# Side-chain changes in a nanobody against a luciferase domain-containing protein

The target is a luciferase domain-containing protein from Streptosporangiales.

Target sequence: MAGMTAWRRTAERHGPYVARAVAEFRSWPALAVSDTRRGPKFAVHGTEILRLSGADEVQVRLTAPAIDRLAPYLRECGQVQACPDRAWVAVQVDAEPDLDLLFALTSVAIKEHVA

Starting nanobody, numbered sequentially along the chain: QVQLVESGGGVVQPGRSLRLSCAASGFTDDILLMGWYRQAPGKQRELVASINTDIGYIQYADSVKGRFTISRDNSKNTMYLQMNSLKPEDTAVYYCAKLALDDDLLREYWGQGTQVTVSS

The two are predicted to dock like this:
């Protein structure tokens, strides 16, 4: 053992597209960034709207009412999946077009949380 | 009432340039994503270039990087695709597309397409 706290050294590995998305999120003017021991948090008016939930997955807080309104479009997006928490959707980010969709949905999420 | 109108297609020799334009009218809500797609005969439609309107994030297909440039004229609400060093394999119908939050719904809008033919 390296003598460091082992659980803090177990970093979540992100695929190249998630890593690129995080770089853009850090520079996004409407997102408040807080760096924590478990990674960055991205919030609007104190509400976290992005979760880095896997190597190739980002979850976006669209809110339940917005998900209901956007459902006809989102159901046609194979890379978008429902979450148990009805305010969130999961976006699989495995290719360049997936980044486009992720950023578009992030824009929608920001609009839903700005008052 | 929403319209996307492409222009600038044509027949050119290899190595020449063309500039495609996509004028948008009738949008009252936020445009989230703008892009150019192309479809060659017998092939699937493919992304050529796109831009996110909030943060300016731009993507290009590998086959066009360094030759094509997507841009936007905010004063005219027009998107452009500058196509330099054209090759025969760039021959396709080029479509302008936008994803918008229109009346609180996500909607895709497509132009009618403009033919680009590169032949020696």

All structures here are computer models, and the effects on binding are predicted from them rather than measured.

## Step 1: L105Y and L106K

In the binder's CDR3, L105 grazes target R69 and L70, while L106 rests against target L70 and Y73. With L105Y and L106K, the variant comes out far behind the start in the prediction and has no reliable pose. A charge on a nonpolar patch is a plausible cause, though the tyrosine may contribute. The start remains the running best.

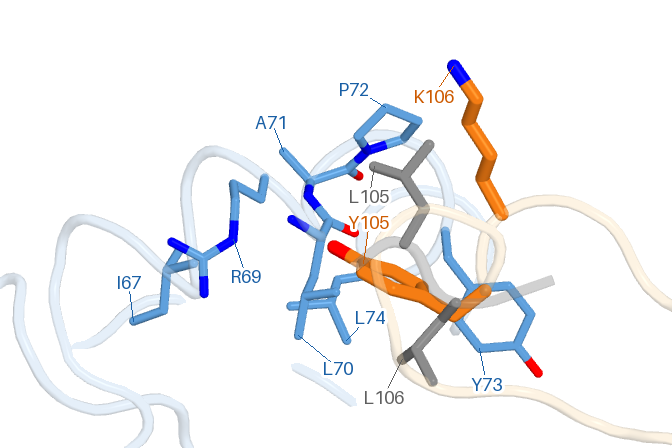
L105Y and L106K are overlaid on the earlier pose near target R69, L70 and Y73, with old side chains gray, new ones orange and target residues blue. Here and below, any dashes link polar atoms that lie close in one sampled model; a bond that most other predictions lack is treated as absent in the text.

## Step 2: D104N

Binder D104 lightly brushes target R69 and L70. D104N comes out far behind in the prediction, and its placement is uncertain. Asparagine keeps the shape but drops the charge, which suggests that attraction to R69 matters even with little direct contact.

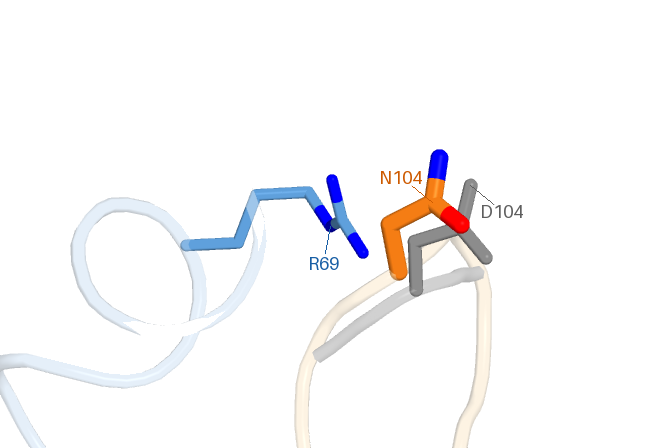
D104N is shown beside target R69.

## Step 3: Y57R and Q59N

In CDR2, Y57 lies against target E24 and F103. Binder Q59 touches target E96 and hydrogen-bonds to its backbone and to target D100. The prediction puts Y57R with Q59N far behind. No dependable pose emerges to show which change is responsible.

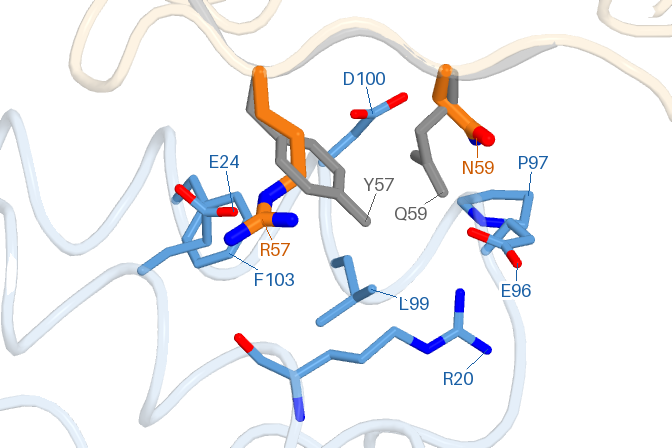
Y57R and Q59N are overlaid on the earlier pose near target E24, E96, D100 and F103.

## Step 4: Q59N

Q59N alone shortens the amide side chain that meets target E96 and D100. It comes out far ahead in the prediction and becomes the running best. Asparagine retains the hydrogen bonds and also settles against D100, probably a snugger fit. This points to Y57R as the liability in step 3.

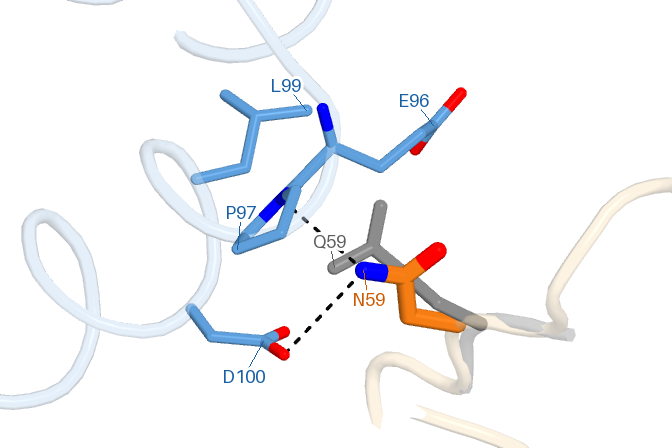
Q59N is shown with target E96, P97, L99 and D100.

## Step 5: D54L and L106M

D54L replaces a hydrogen-bond partner of target S107, and L106M alters the leucine on target L70 and Y73. Together they come out far behind in the prediction. Binder L54 now leans on S107, M106 additionally reaches target L105, and binder L32 shifts from target A104 to V108. These contacts do not readily explain the setback.

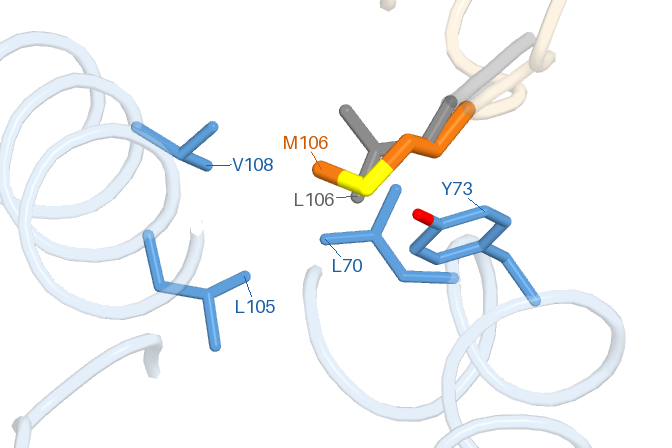
L106M appears among target L70, Y73, L105 and V108.

## Step 6: N59H

Binder N59 hydrogen-bonds to the target's E96 backbone and D100. In the prediction, N59H falls far behind the running best. Histidine only skims these residues, although binder L33 gains contact with target A104. The rigid ring probably cannot place its donors where the amide does.

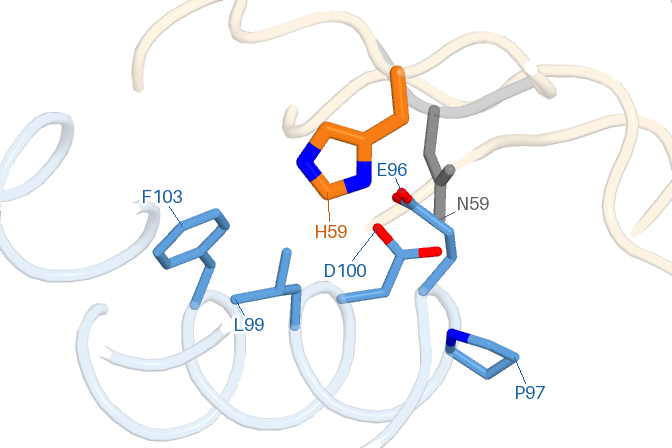
N59H is shown near target E96 and D100.

## Step 7: N52S and Y57V

Binder N52 sits at the fringe of target F103, A104 and S107. Binder Y57 contacts target E24 and F103 and, in the running best, hydrogen-bonds to target R20. N52S with Y57V comes out far behind in the prediction, without a settled pose. Valine lacks tyrosine's reach and hydroxyl, a likely cost, but the serine's share is unknown.

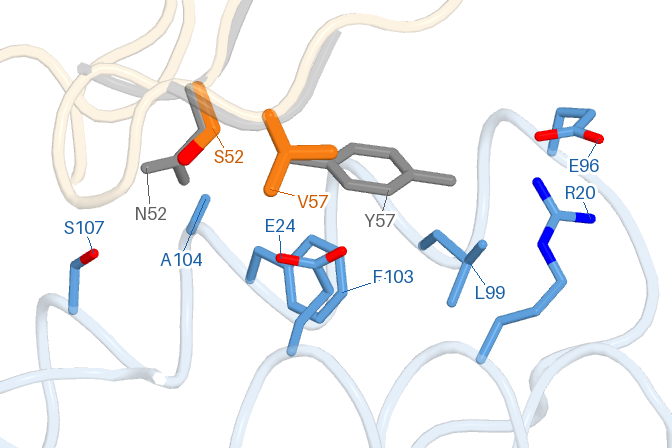
N52S and Y57V are overlaid on the earlier pose near target R20, E24, F103 and S107.

## Step 8: L33V and T53P

L33V trims a CDR1 residue lying against target D100, while T53P alters a CDR2 residue with no lasting target contact. The pair comes out ahead in the prediction, and both changes are carried forward. Binder V33 still meets D100, P53 makes no steady contact, and L32 gains target V108. Proline may stiffen the loop or valine may ease the fit, but their effects cannot be separated.

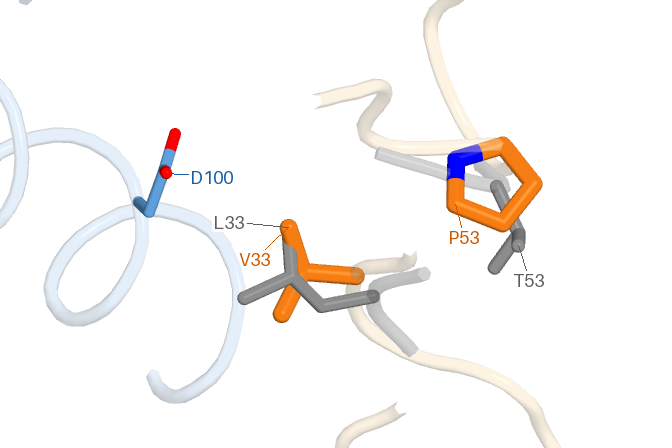
L33V and T53P are shown with target D100.

## Step 9: I55V and L106K

Binder I55 rests on target W28, and binder L106 on target L70 and Y73. Combining I55V with L106K leaves the variant far behind in the prediction, with no trustworthy placement. As in step 1, lysine may suit the nonpolar patch poorly, though again it has a companion change.

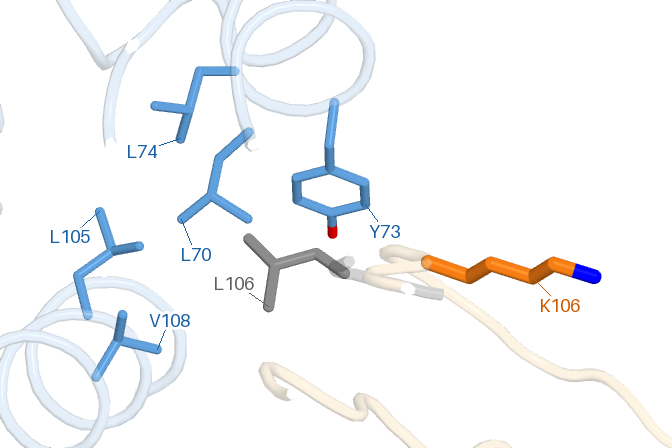
L106K is overlaid on the earlier pose near target L70 and Y73.

## Step 10: Y57R

Y57R by itself replaces the tyrosine that meets target R20, E24 and F103. It comes out far behind in the prediction and yields no reliable pose. Although arginine could pair with E24, it probably loses the ring's fit against F103 and may repel R20.

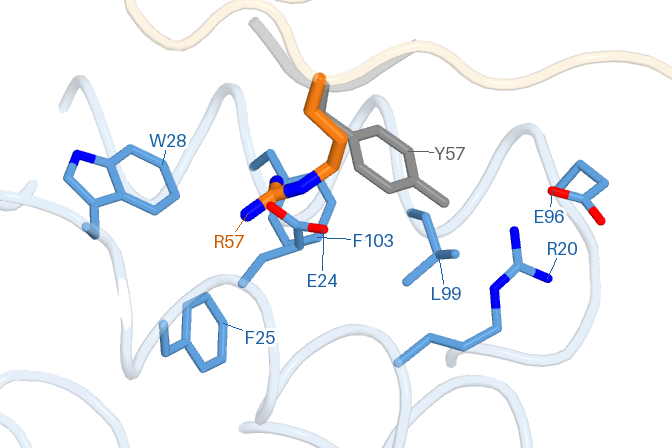
Y57R is overlaid on the earlier pose near target R20, E24 and F103.

## Step 11: N52H

N52H enlarges a residue that only grazes target F103, A104 and S107. The variant comes out about level in the prediction, so the running best keeps N52. Histidine contacts target D100 and F103 and hydrogen-bonds to D100, but binder D54 loses its bond to S107. The gain and loss may cancel.

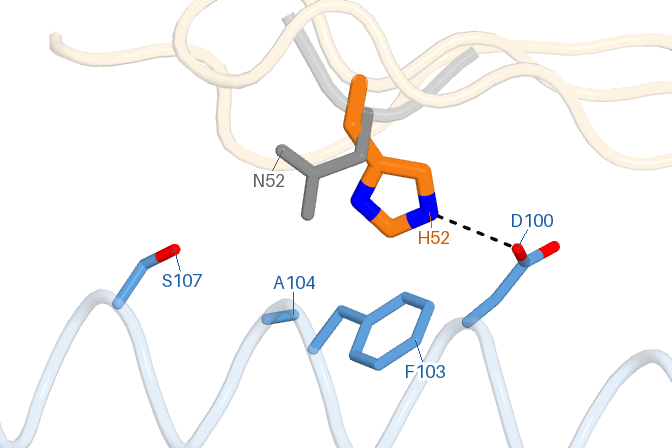
N52H appears with target D100, F103, A104 and S107.

## Step 12: N52D

N52D puts a charge at the same position beside target F103, A104 and S107. This variant lands far behind in the prediction, and its pose is unresolved. A carboxylate may be costly to shield from water here, especially with target D100 nearby.

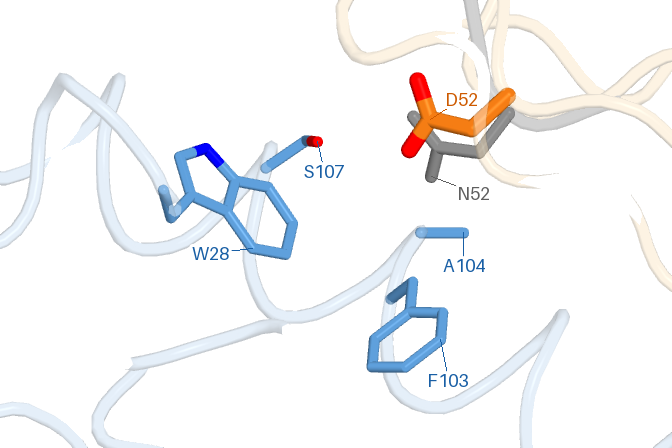
N52D is overlaid on the earlier pose near target F103, A104 and S107.

## Step 13: T28I and D54K

Binder T28, in CDR1, has no persistent target contact, while D54 hydrogen-bonds to target S107. T28I with D54K comes out ahead in the prediction and becomes the running best. Binder I28 also lacks a steady contact, and K54 merely brushes S107. Elsewhere, binder D104 settles against target R69 and gains a backbone hydrogen bond with it, while binder L32 loses target V108. The bond to S107 therefore seems dispensable. The benefit may be indirect and cannot be assigned to either change.

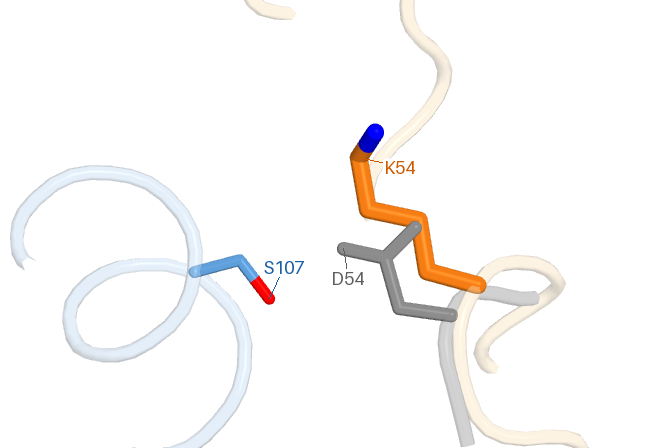
D54K is shown beside target S107.

## Step 14: N59K

N59K replaces the amide that hydrogen-bonds to target E96 and D100. The prediction has it roughly even with the running best, and N59 stays. Lysine keeps the bond to the E96 backbone, forms salt bridges with E96 and D100, and touches target L99. Length alone does not seem decisive here, since a flexible donor can serve these acids where histidine does not.

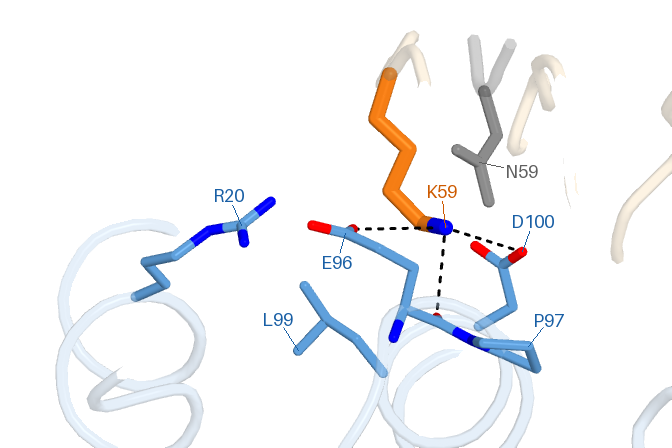
N59K appears with target E96, L99 and D100.

## Step 15: I55V and L106V

Binder I55 now spans target W28 and F103, and binder L106 spans target L70 and Y73. Shortening both, with I55V and L106V, puts the variant far behind in the prediction. Of those partners, V55 keeps only W28 and V106 only Y73. Among other shifts, binder D104 loses its bond to target R69, binder L101 leaves target K111, and binder K65 approaches the like-charged target R20. Reduced nonpolar reach at either site may unsettle the wider interface.

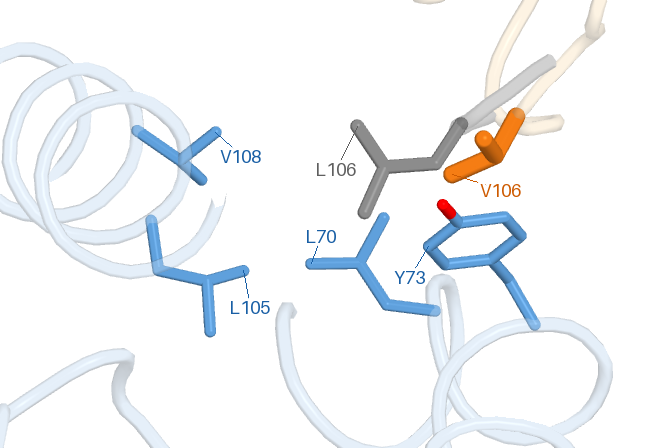
L106V is shown with target L70 and Y73.

## Step 16: L101F and L105A

In CDR3, L101 lies against target V108 and K111, while binder L105 skims target R69 and L70. L101F with L105A comes out far behind in the prediction and cannot be placed with confidence. The ring may crowd its site, or alanine may leave the loop less supported.

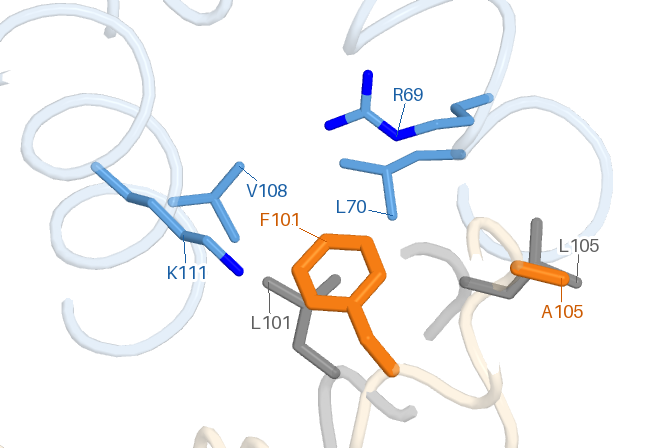
L101F and L105A appear with target R69, L70, V108 and K111.

## Step 17: I55K

I55K replaces the isoleucine resting on target W28 and F103. The prediction places it far behind, with no dependable pose. These aromatic rings probably favor a branched hydrocarbon over a charged group that needs water.

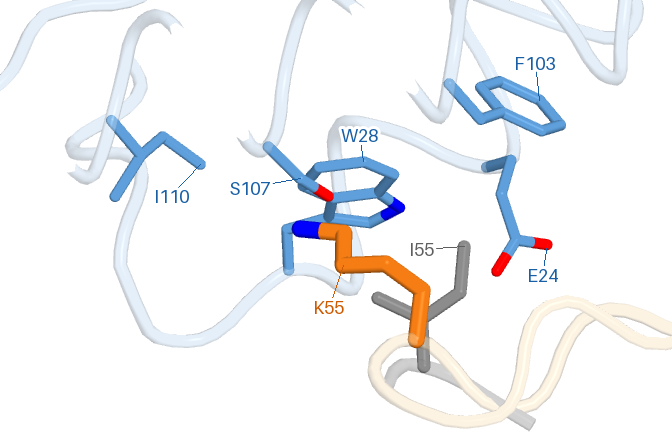
I55K is overlaid on the earlier pose near target W28 and F103.

## Step 18: V33K and D104L

Binder V33 touches target D100, and binder D104 meets target R69 through close contact and a backbone hydrogen bond. V33K with D104L comes out far behind in the prediction, its placement uncertain. Losing the acid is a likely cost, given step 2, and lysine may also be too bulky for its site.

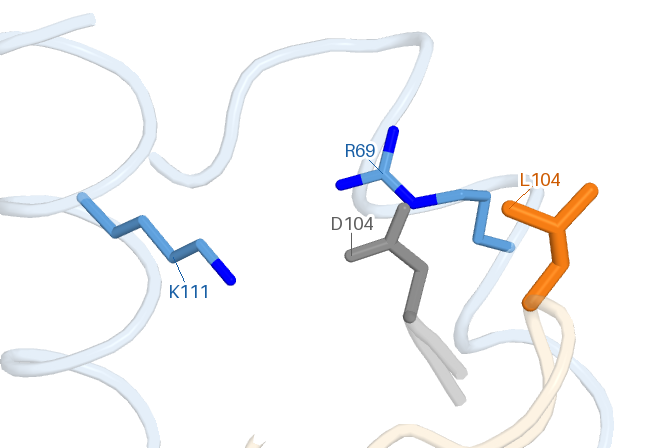
D104L is shown with target R69 and K111.

## The resulting design

The best design overall is that of step 13, which carries T28I, L33V, T53P, D54K and Q59N. It comes out far ahead of the start in the prediction, and its interface is modelled with confidence.

Final sequence: QVQLVESGGGVVQPGRSLRLSCAASGFIDDILVMGWYRQAPGKQRELVASINPKIGYINYADSVKGRFTISRDNSKNTMYLQMNSLKPEDTAVYYCAKLALDDDLLREYWGQGTQVTVSS

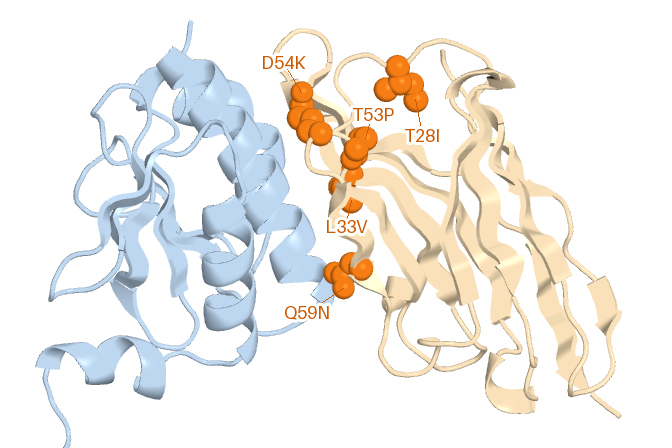
The whole final complex is shown with the target pale blue, the binder pale orange and the side chains that differ from the start as orange spheres.

## What this target wants from a binder

The predictions favor nonpolar side chains with enough reach on the target's hydrophobic patches. Binder I55 covers target W28 and F103, and binder Y57 adds a ring against F103 and a hydrogen bond to target R20. In CDR3, leucines 99, 101 and 106 together cover target L70, Y73, V108 and K111.

Among polar contacts, the predictions favor a well-placed donor at binder position 59, facing target E96 and D100. Asparagine and lysine do about equally well there, and both glutamine and histidine fall far behind asparagine. An acid is favored at binder position 104, near target R69. Binder D30, S50 and E108 make polar contacts with target K111, D100 and Y73 respectively, though their importance is untested. The binder's V33 with P53, and I28 with K54, are supported only as pairs.

The single changes argue against lysine at binder position 55, arginine at 57, aspartate at 52, histidine at 59 and removal of the charge at 104. Keeping leucine at 101, 105 and 106 and avoiding valine at 55 also look prudent, although that evidence comes only from combined changes.